# Side-chain changes in a minibinder against an Akkermansiaceae MIP18 family-like protein

The target is a MIP18 family-like domain-containing protein from Akkermansiaceae.

Target sequence: MLNEVVVLEQEATGVQIPGGNAITLPEGSRIYITQMLGNSITAATDIGLVRISRDEADRLGITPKEEEPSTLPPDASLEDRIWDTLKAIYDPEIPVDIVNLGLVYGVEVITHENGKSHIHILMTLTAPGCGMGPHLMAEAETRALALDGVETVDVEFVWDPPWNQEMMTEEAKMTLGLI

Starting binder: LNGYEFAMLIRQAPNLSKEQMEIIVKAFKNQIKQEKGLDEVSPKEFEKELYKAAKEFGVSEKEYKEALKLIRKFQ

The two are predicted to dock like this:
């Protein structure tokens, strides 16, 4: 349904982009799907751009989302697995994952005596004060916690250095038509 | 405000139906209105944001001018 108008057959919940405010779209709303990447969709609506979660989209019958499986070997390090799972998280406006967008500044793995690990993720946003920050943070935490051997996760926002477009990978820049 | 979605509007404009264009233009006007604290978004302000996005994302002047002709019909 990417690049199509959908008429909602029931009330939908989501968040406004970039503010992150919770909203409700009434039954019968006409929305235009602009992105279907990662764990959400982006739609143009009467109130602006809205992010709708994968679970909500599935409830509404808006499918499918394509998520590529991991290509990591079974013996990949926990750090490699963290970086890989973060690539499933997409910016709600820019159709690039947060790793290739250059938003993840670092990952630290601290392994305890019990063999379980604490994960510390340093990340930023394309603009400080973006209301979508808590949603990206929550997704990063959830995905990291789902990995075997992870006991706790801390996601920290950092603003220095500020993000800029040169932090994107060359692949991301080519995808966006910047090179 | 990230201009990527505005740049995509410019590139997709020749391929959008009347209904699709109406929804998208209304959505983007309301987004600008909210982000800039405006009571209304004039055609001039809307076109200013489109032009900024076109420059940022490498939309050619030819693409921009052709799209603008189409988009103006919905303002």
């Amino acid at each position: 349904m990417l690049n199509e108008v959908v008429v909602l057959e029931q009330e939908a919940t989501g968040v406004q982009i970039p503010g992150g405010n919770a909203i409700t779209l009434p039954e019968g709303s006409r929305i235009y799907i602009t992105q279907m990447l990662g764990n959400s969709i982006t739609a143009a609506t009467d109130i602006g751009l809205v992010r709708i979660s994968r679970d909500e989209a599935d409830r509404l019958g808006i499918t499918p989302k394509e998520e590529e499986p991991s290509t990591l070997p079974p013996d990949a390090s926990l750090e490699d697995r963290i970086w890989d799972t973060l690539k499933a998280i997409y910016d709600p406006e820019i159709p690039v994952d947060i790793v290739n967008l250059g938003l993840v500044y670092g990952v630290e793995v601290i392994t305890h005596e019990n063999g379980k690990s604490h994960i510390h993720i340093l990340m930023t946003l394309t603009a400080p004060g973006c209301g979508m920050g808590p949603h990206l943070m929550a997704e990063a935490e959830t995905r990291a916690l789902a990995l075997d051997g992870v006991e706790t996760v801390d996601v920290e926002f950092v603003w220095d250095p500020p993000w800029n477009q040169e932090m994107m990978t060359e692949e991301a820049k080519m995808t966006l038509g910047l090179i | 405000l990230n201009g990527y979605e505005f740049a995509m509007l410019i590139r997709q404009a020749p391929n959008l139906s009347k209904e699709q264009m109406e929804i998208i233009v209304k959505a983007f006007k309301n987004q600008i209105k909210q982000e800039k604290g405006l009571d209304e978004v004039s055609p001039k302000e809307f076109e200013k944001e489109l032009y900024k996005a076109a420059k940022e994302f490498g939309v050619s002047e030819k693409e921009y001018k052709e799209a603008l002709k189409l988009i103006r019909k919905f303002q």

Every structure and binding effect here is computed rather than measured.

## E19F

Should E19F be adopted, the target is predicted to be held far more weakly than by the starting design. E19, in binder helix 2, lies against target V5 and forms a salt bridge with target R30. Phenylalanine cannot pair with that charge, which may explain the loss, though the variant has no reliable bound structure to inspect.

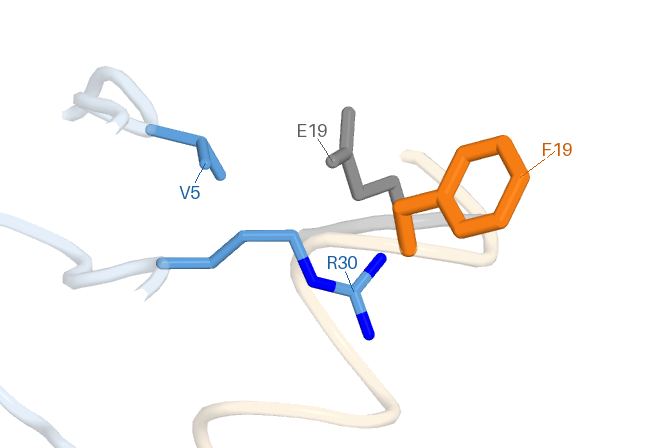
E19F beside target V5 and R30, with the old side chain gray, the new one orange and target residues blue. Here and below, any dashes link polar atoms that lie close in one sampled model; the description keeps to bonds found in a majority of the models.

## E35A

In this model, E35A appears to leave the binder worse at binding. E35, in helix 2, touches target P18 but sits near the like-charged target E93. Alanine removes that potential repulsion, perhaps at the cost of useful packing. The variant's placement is too uncertain to tell.

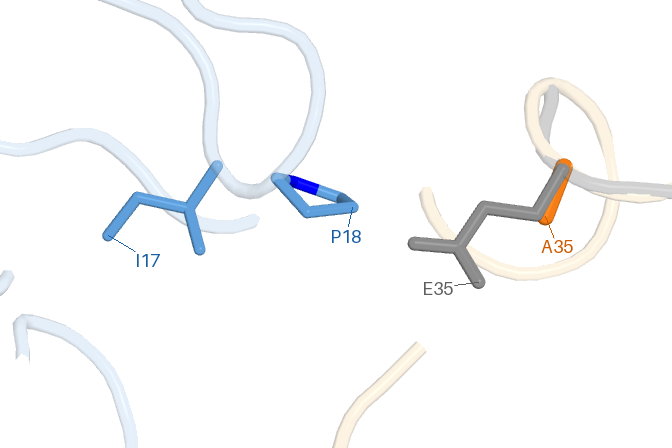
E35A overlaid on the earlier design's pose, near target I17 and P18.

## Y4K+E19M

With Y4K+E19M, predicted binding suffers badly. Y4, in helix 1, rests on target P95 and L176, a nonpolar patch better suited to a ring than to a charged lysine. Methionine meanwhile gives up the charge that pairs with target R30. No dependable complex emerges, and neither change can be blamed alone.

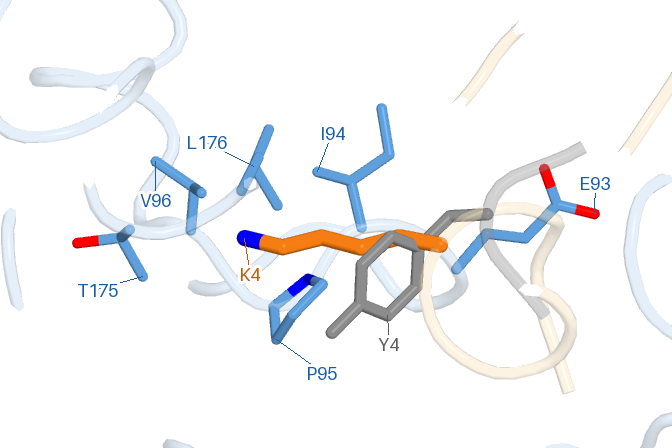
Y4K overlaid on the earlier pose, near target residues including I94, P95 and L176.

## L16W

For L16W, the computed binding result is a large loss relative to the running best. L16 sits in a binder loop and only grazes target Y32. Tryptophan may be too bulky there, but without a trustworthy bound structure that remains a guess.

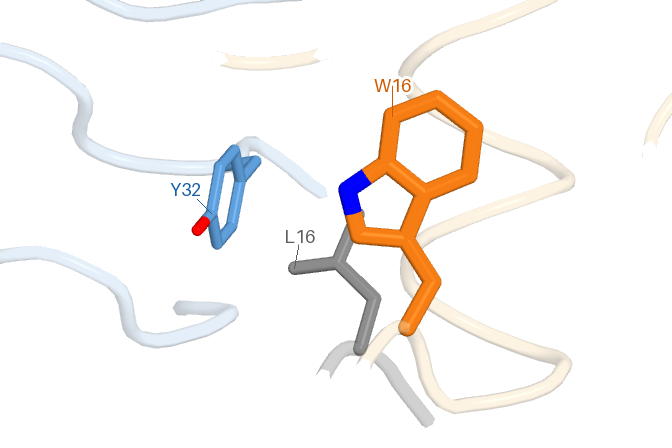
L16W beside target Y32.

## E5H

Against the running best, E5H is predicted to win on binding by a wide margin. E5, in helix 1, hydrogen-bonds to target Q35 and touches target L49. Histidine keeps the L49 contact, nestles against target T34 and E93, and hydrogen-bonds to T34 and the E93 backbone. It plausibly helps by offering polar contacts without a negative charge beside that glutamate.

Elsewhere, binder L1 gains contact with target I94, W163 and Q165, while binder N2, Q34 and E35 lose contacts. E5H is carried forward.

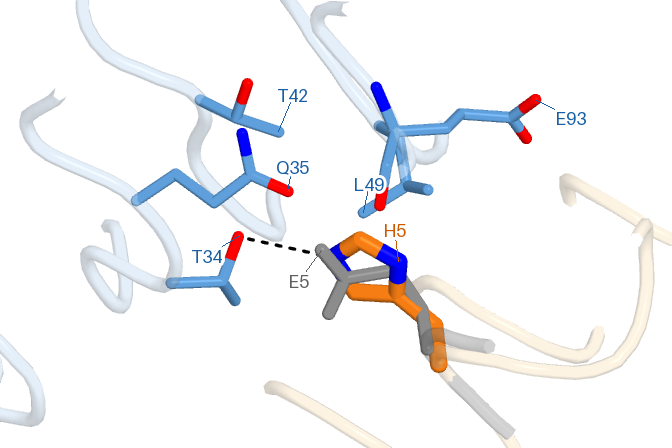
E5H among target T34, Q35, T42, L49 and E93.

## Q31F

Add Q31F, and the expected grip on the target is far weaker. Q31, in helix 2, hydrogen-bonds to the target backbone at I17 and L49 and also leans on L49. Phenylalanine is larger and cannot make those bonds, either of which could explain why the variant finds no clear binding position.

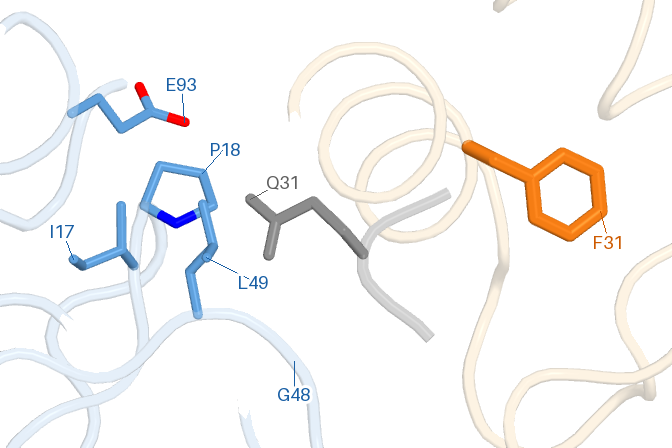
Q31F overlaid on the earlier pose, near target I17, P18, G48, L49 and E93.

## F28L

In the model, F28L appears to make the design a better binder. Both side chains, in helix 2, merely brush target L49, so local contacts do not explain the gain. The effect may be indirect: binder N2 now meets target E93 and I94, binder Y4 also reaches I94, and binder L1 loses its recently gained contacts. F28L joins E5H in the running best.

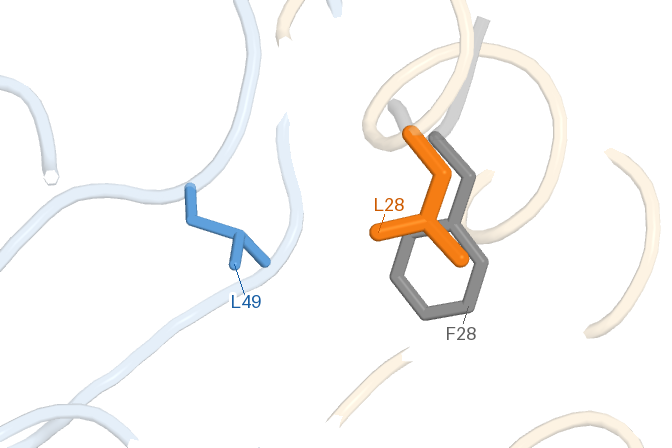
F28L beside target L49.

## E19I

As for E19I, modelled binding suffers heavily. Isoleucine could in principle cover target V5 as glutamate does, but it offers target R30 no countercharge. As with phenylalanine, no convincing complex results, suggesting that hydrophobic contact is a poor substitute for the salt bridge.

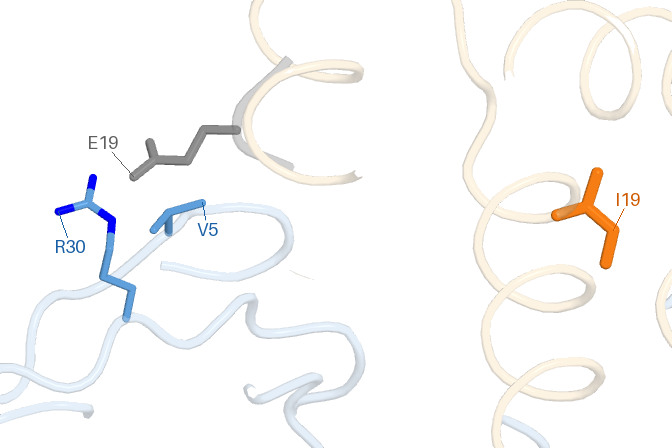
E19I overlaid on the earlier pose, near target V5 and R30.

## R11K

For R11K, the binding prediction is rough parity with the running best. R11, in helix 1, hydrogen-bonds to the backbone of target L176, whereas the shorter lysine only skims that residue. The bond apparently contributes little. The change is not kept.

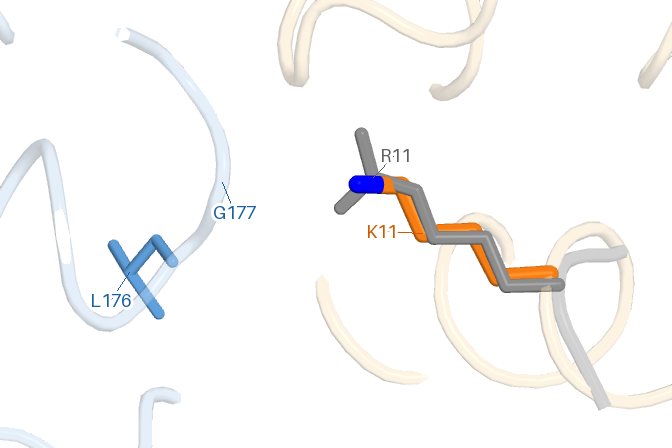
R11K beside target L176 and G177.

## Q20A+Q34E

Against the running best, Q20A+Q34E is predicted to lose heavily on binding. Both glutamines are in helix 2. Q20 hydrogen-bonds to the backbone of target N3 and touches target Y32, while Q34 bonds to the backbone of target I47. Neither alanine nor charged glutamate has a side-chain hydrogen-bond donor, so either could be responsible. The variant cannot be placed reliably.

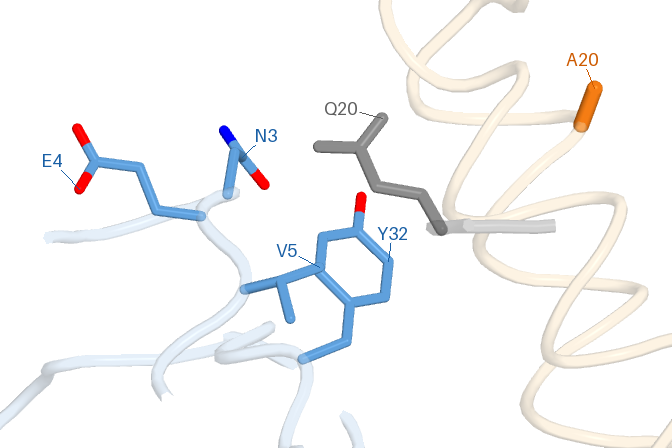
Q20A overlaid on the earlier pose, near target N3, E4, V5 and Y32.

## N2H+I24F

Should N2H+I24F be adopted, the target is expected to be held more tightly. In the binder's N-terminal loop, H2 trades asparagine's packing against target E93 and I94 for a hydrogen bond to E93. In helix 2, the larger F24 keeps contact with target Y32 and extends to T34 on the same strand.

Binder L1 also settles onto target I94, W163 and L176, while binder Y4, R11 and Q31 give up contacts. Both changes are carried forward, and their contributions cannot be separated.

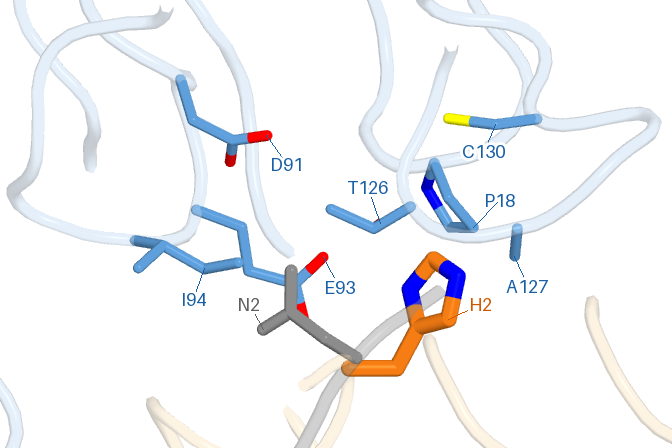
N2H near target residues including P18, E93, I94 and T126.

## H5E

In this model, reverting with H5E appears to leave the binder worse at binding. Glutamate still touches target L49, but loses the hydrogen bonds to target T34 and the E93 backbone, and puts a negative charge near E93. Binder E56 gains a bond to target Q165, while binder L1 leaves target L176. This supports the earlier reading of histidine's role, and H5 stays.

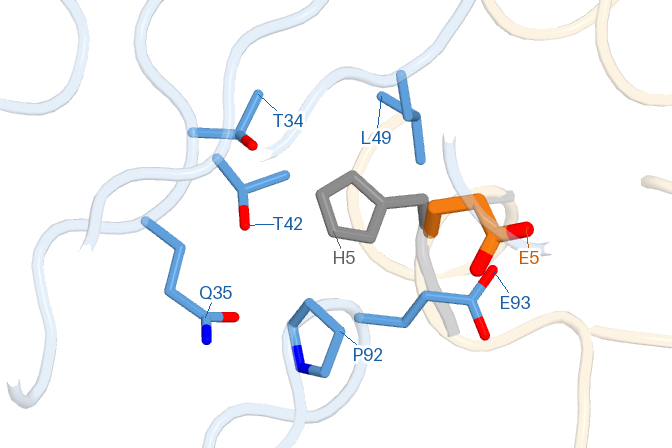
H5E among target residues including T34, Q35, L49 and E93.

## A27L

With A27L, computed binding suffers greatly. A27, in helix 2, sits against target A44 and G48, small residues that permit a close approach. Leucine probably does not fit, although the variant's bound position is too uncertain to confirm a clash.

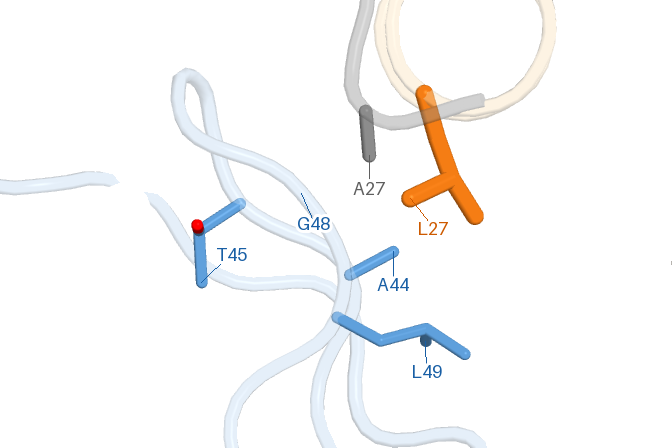
A27L beside target A44, T45, G48 and L49.

## L1D+E19K

For L1D+E19K, the predicted result is a large binding loss relative to the running best. At the binder's N-terminus, L1 covers the hydrophobic target residues I94, W163 and L176, whereas aspartate makes only glancing contact with target E93, I94 and T126. Lysine at binder position 19 loses the salt bridge and hardly reaches target V5 or R30.

Binder G3 and Q31 gain contacts, while Q12 and F57 lose some. Both changes look chemically unfavorable, and neither is isolated.

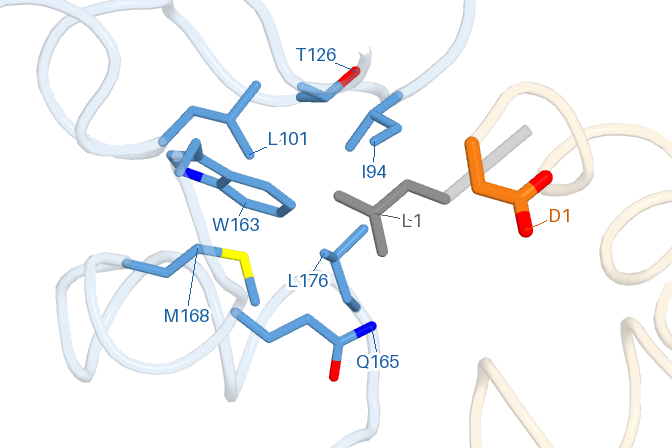
L1D near target residues including I94, T126, W163 and L176.

## E22S

Against the running best, E22S likely ties on modelled binding. Neither side chain at this helix 2 position keeps a consistent contact with the target, which fits the neutral result. E22 is retained.

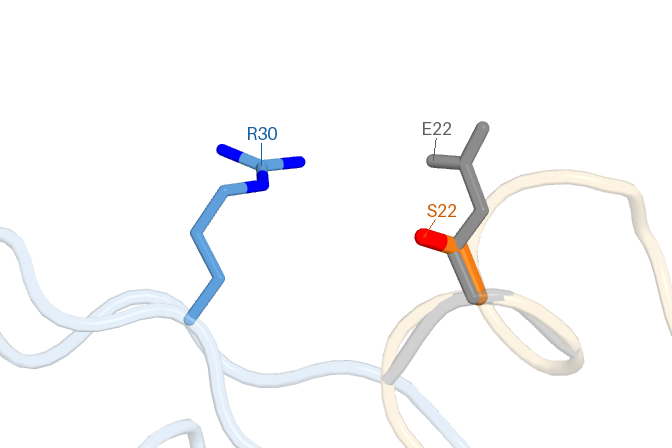
E22S shown with target R30.

## L1V+E19M

Introduce L1V+E19M, and the target is predicted to be held more weakly. The shorter valine leaves leucine's hydrophobic patch and touches target T126 instead. Methionine lies along target V5 and R30 without a salt bridge, and binder N30 loses contact with target I47. Either change could account for the loss, and neither is kept.

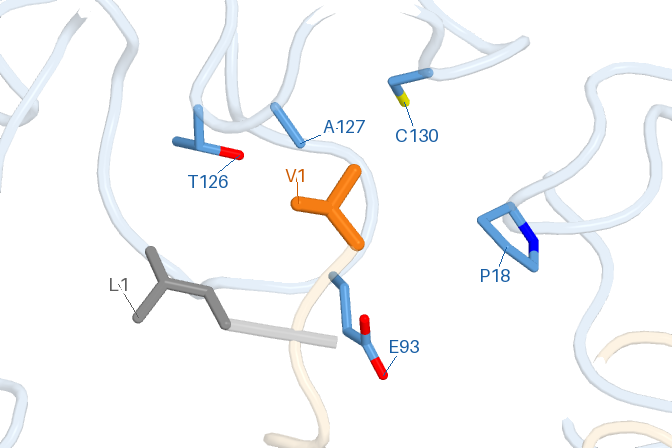
L1V with the old binder overlaid on the new pose, near target P18, E93, T126, A127 and C130.

## N2H+E5H+I24F+F28L

The best design overall carries N2H+E5H+I24F+F28L. It is predicted to bind far better than the start, and its interface is modelled with confidence.

Its sequence: LHGYHFAMLIRQAPNLSKEQMEIFVKALKNQIKQEKGLDEVSPKEFEKELYKAAKEFGVSEKEYKEALKLIRKFQ

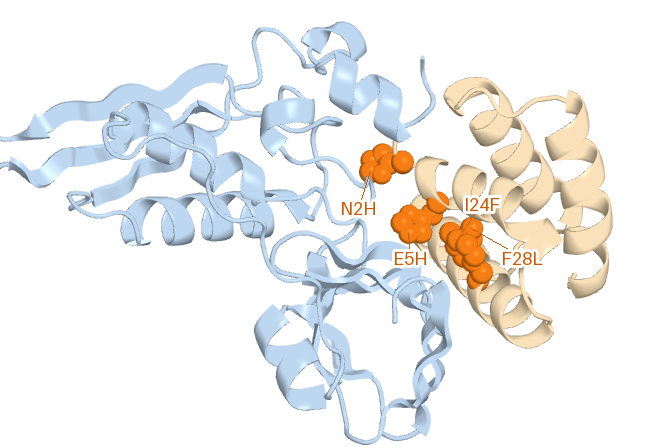
The whole final complex, with the target pale blue, the binder pale orange and side chains that differ from the start as orange spheres.

## What this target wants from a binder

The predictions favor histidine over glutamate at binder position 5, facing target T34 and E93, and glutamate at 19, paired with target R30. They also prefer a small side chain at 27, a hydrogen-bonding glutamine at 31, and leucine over phenylalanine at 28.

With evidence only from paired changes, they favor leucine at 1 on the target's hydrophobic patch, tyrosine at 4, glutamines at 20 and 34, and histidine at 2 together with phenylalanine at 24. Binder positions 11 and 22 tolerate the changes tried.

The predictions argue against acids at binder positions 5 and probably 1, extra bulk at 16, 27 or 31, and any tested replacement for E19. Removing negative charge near target E93 is no general rule, though, since trimming binder E35 to alanine also weakens predicted binding.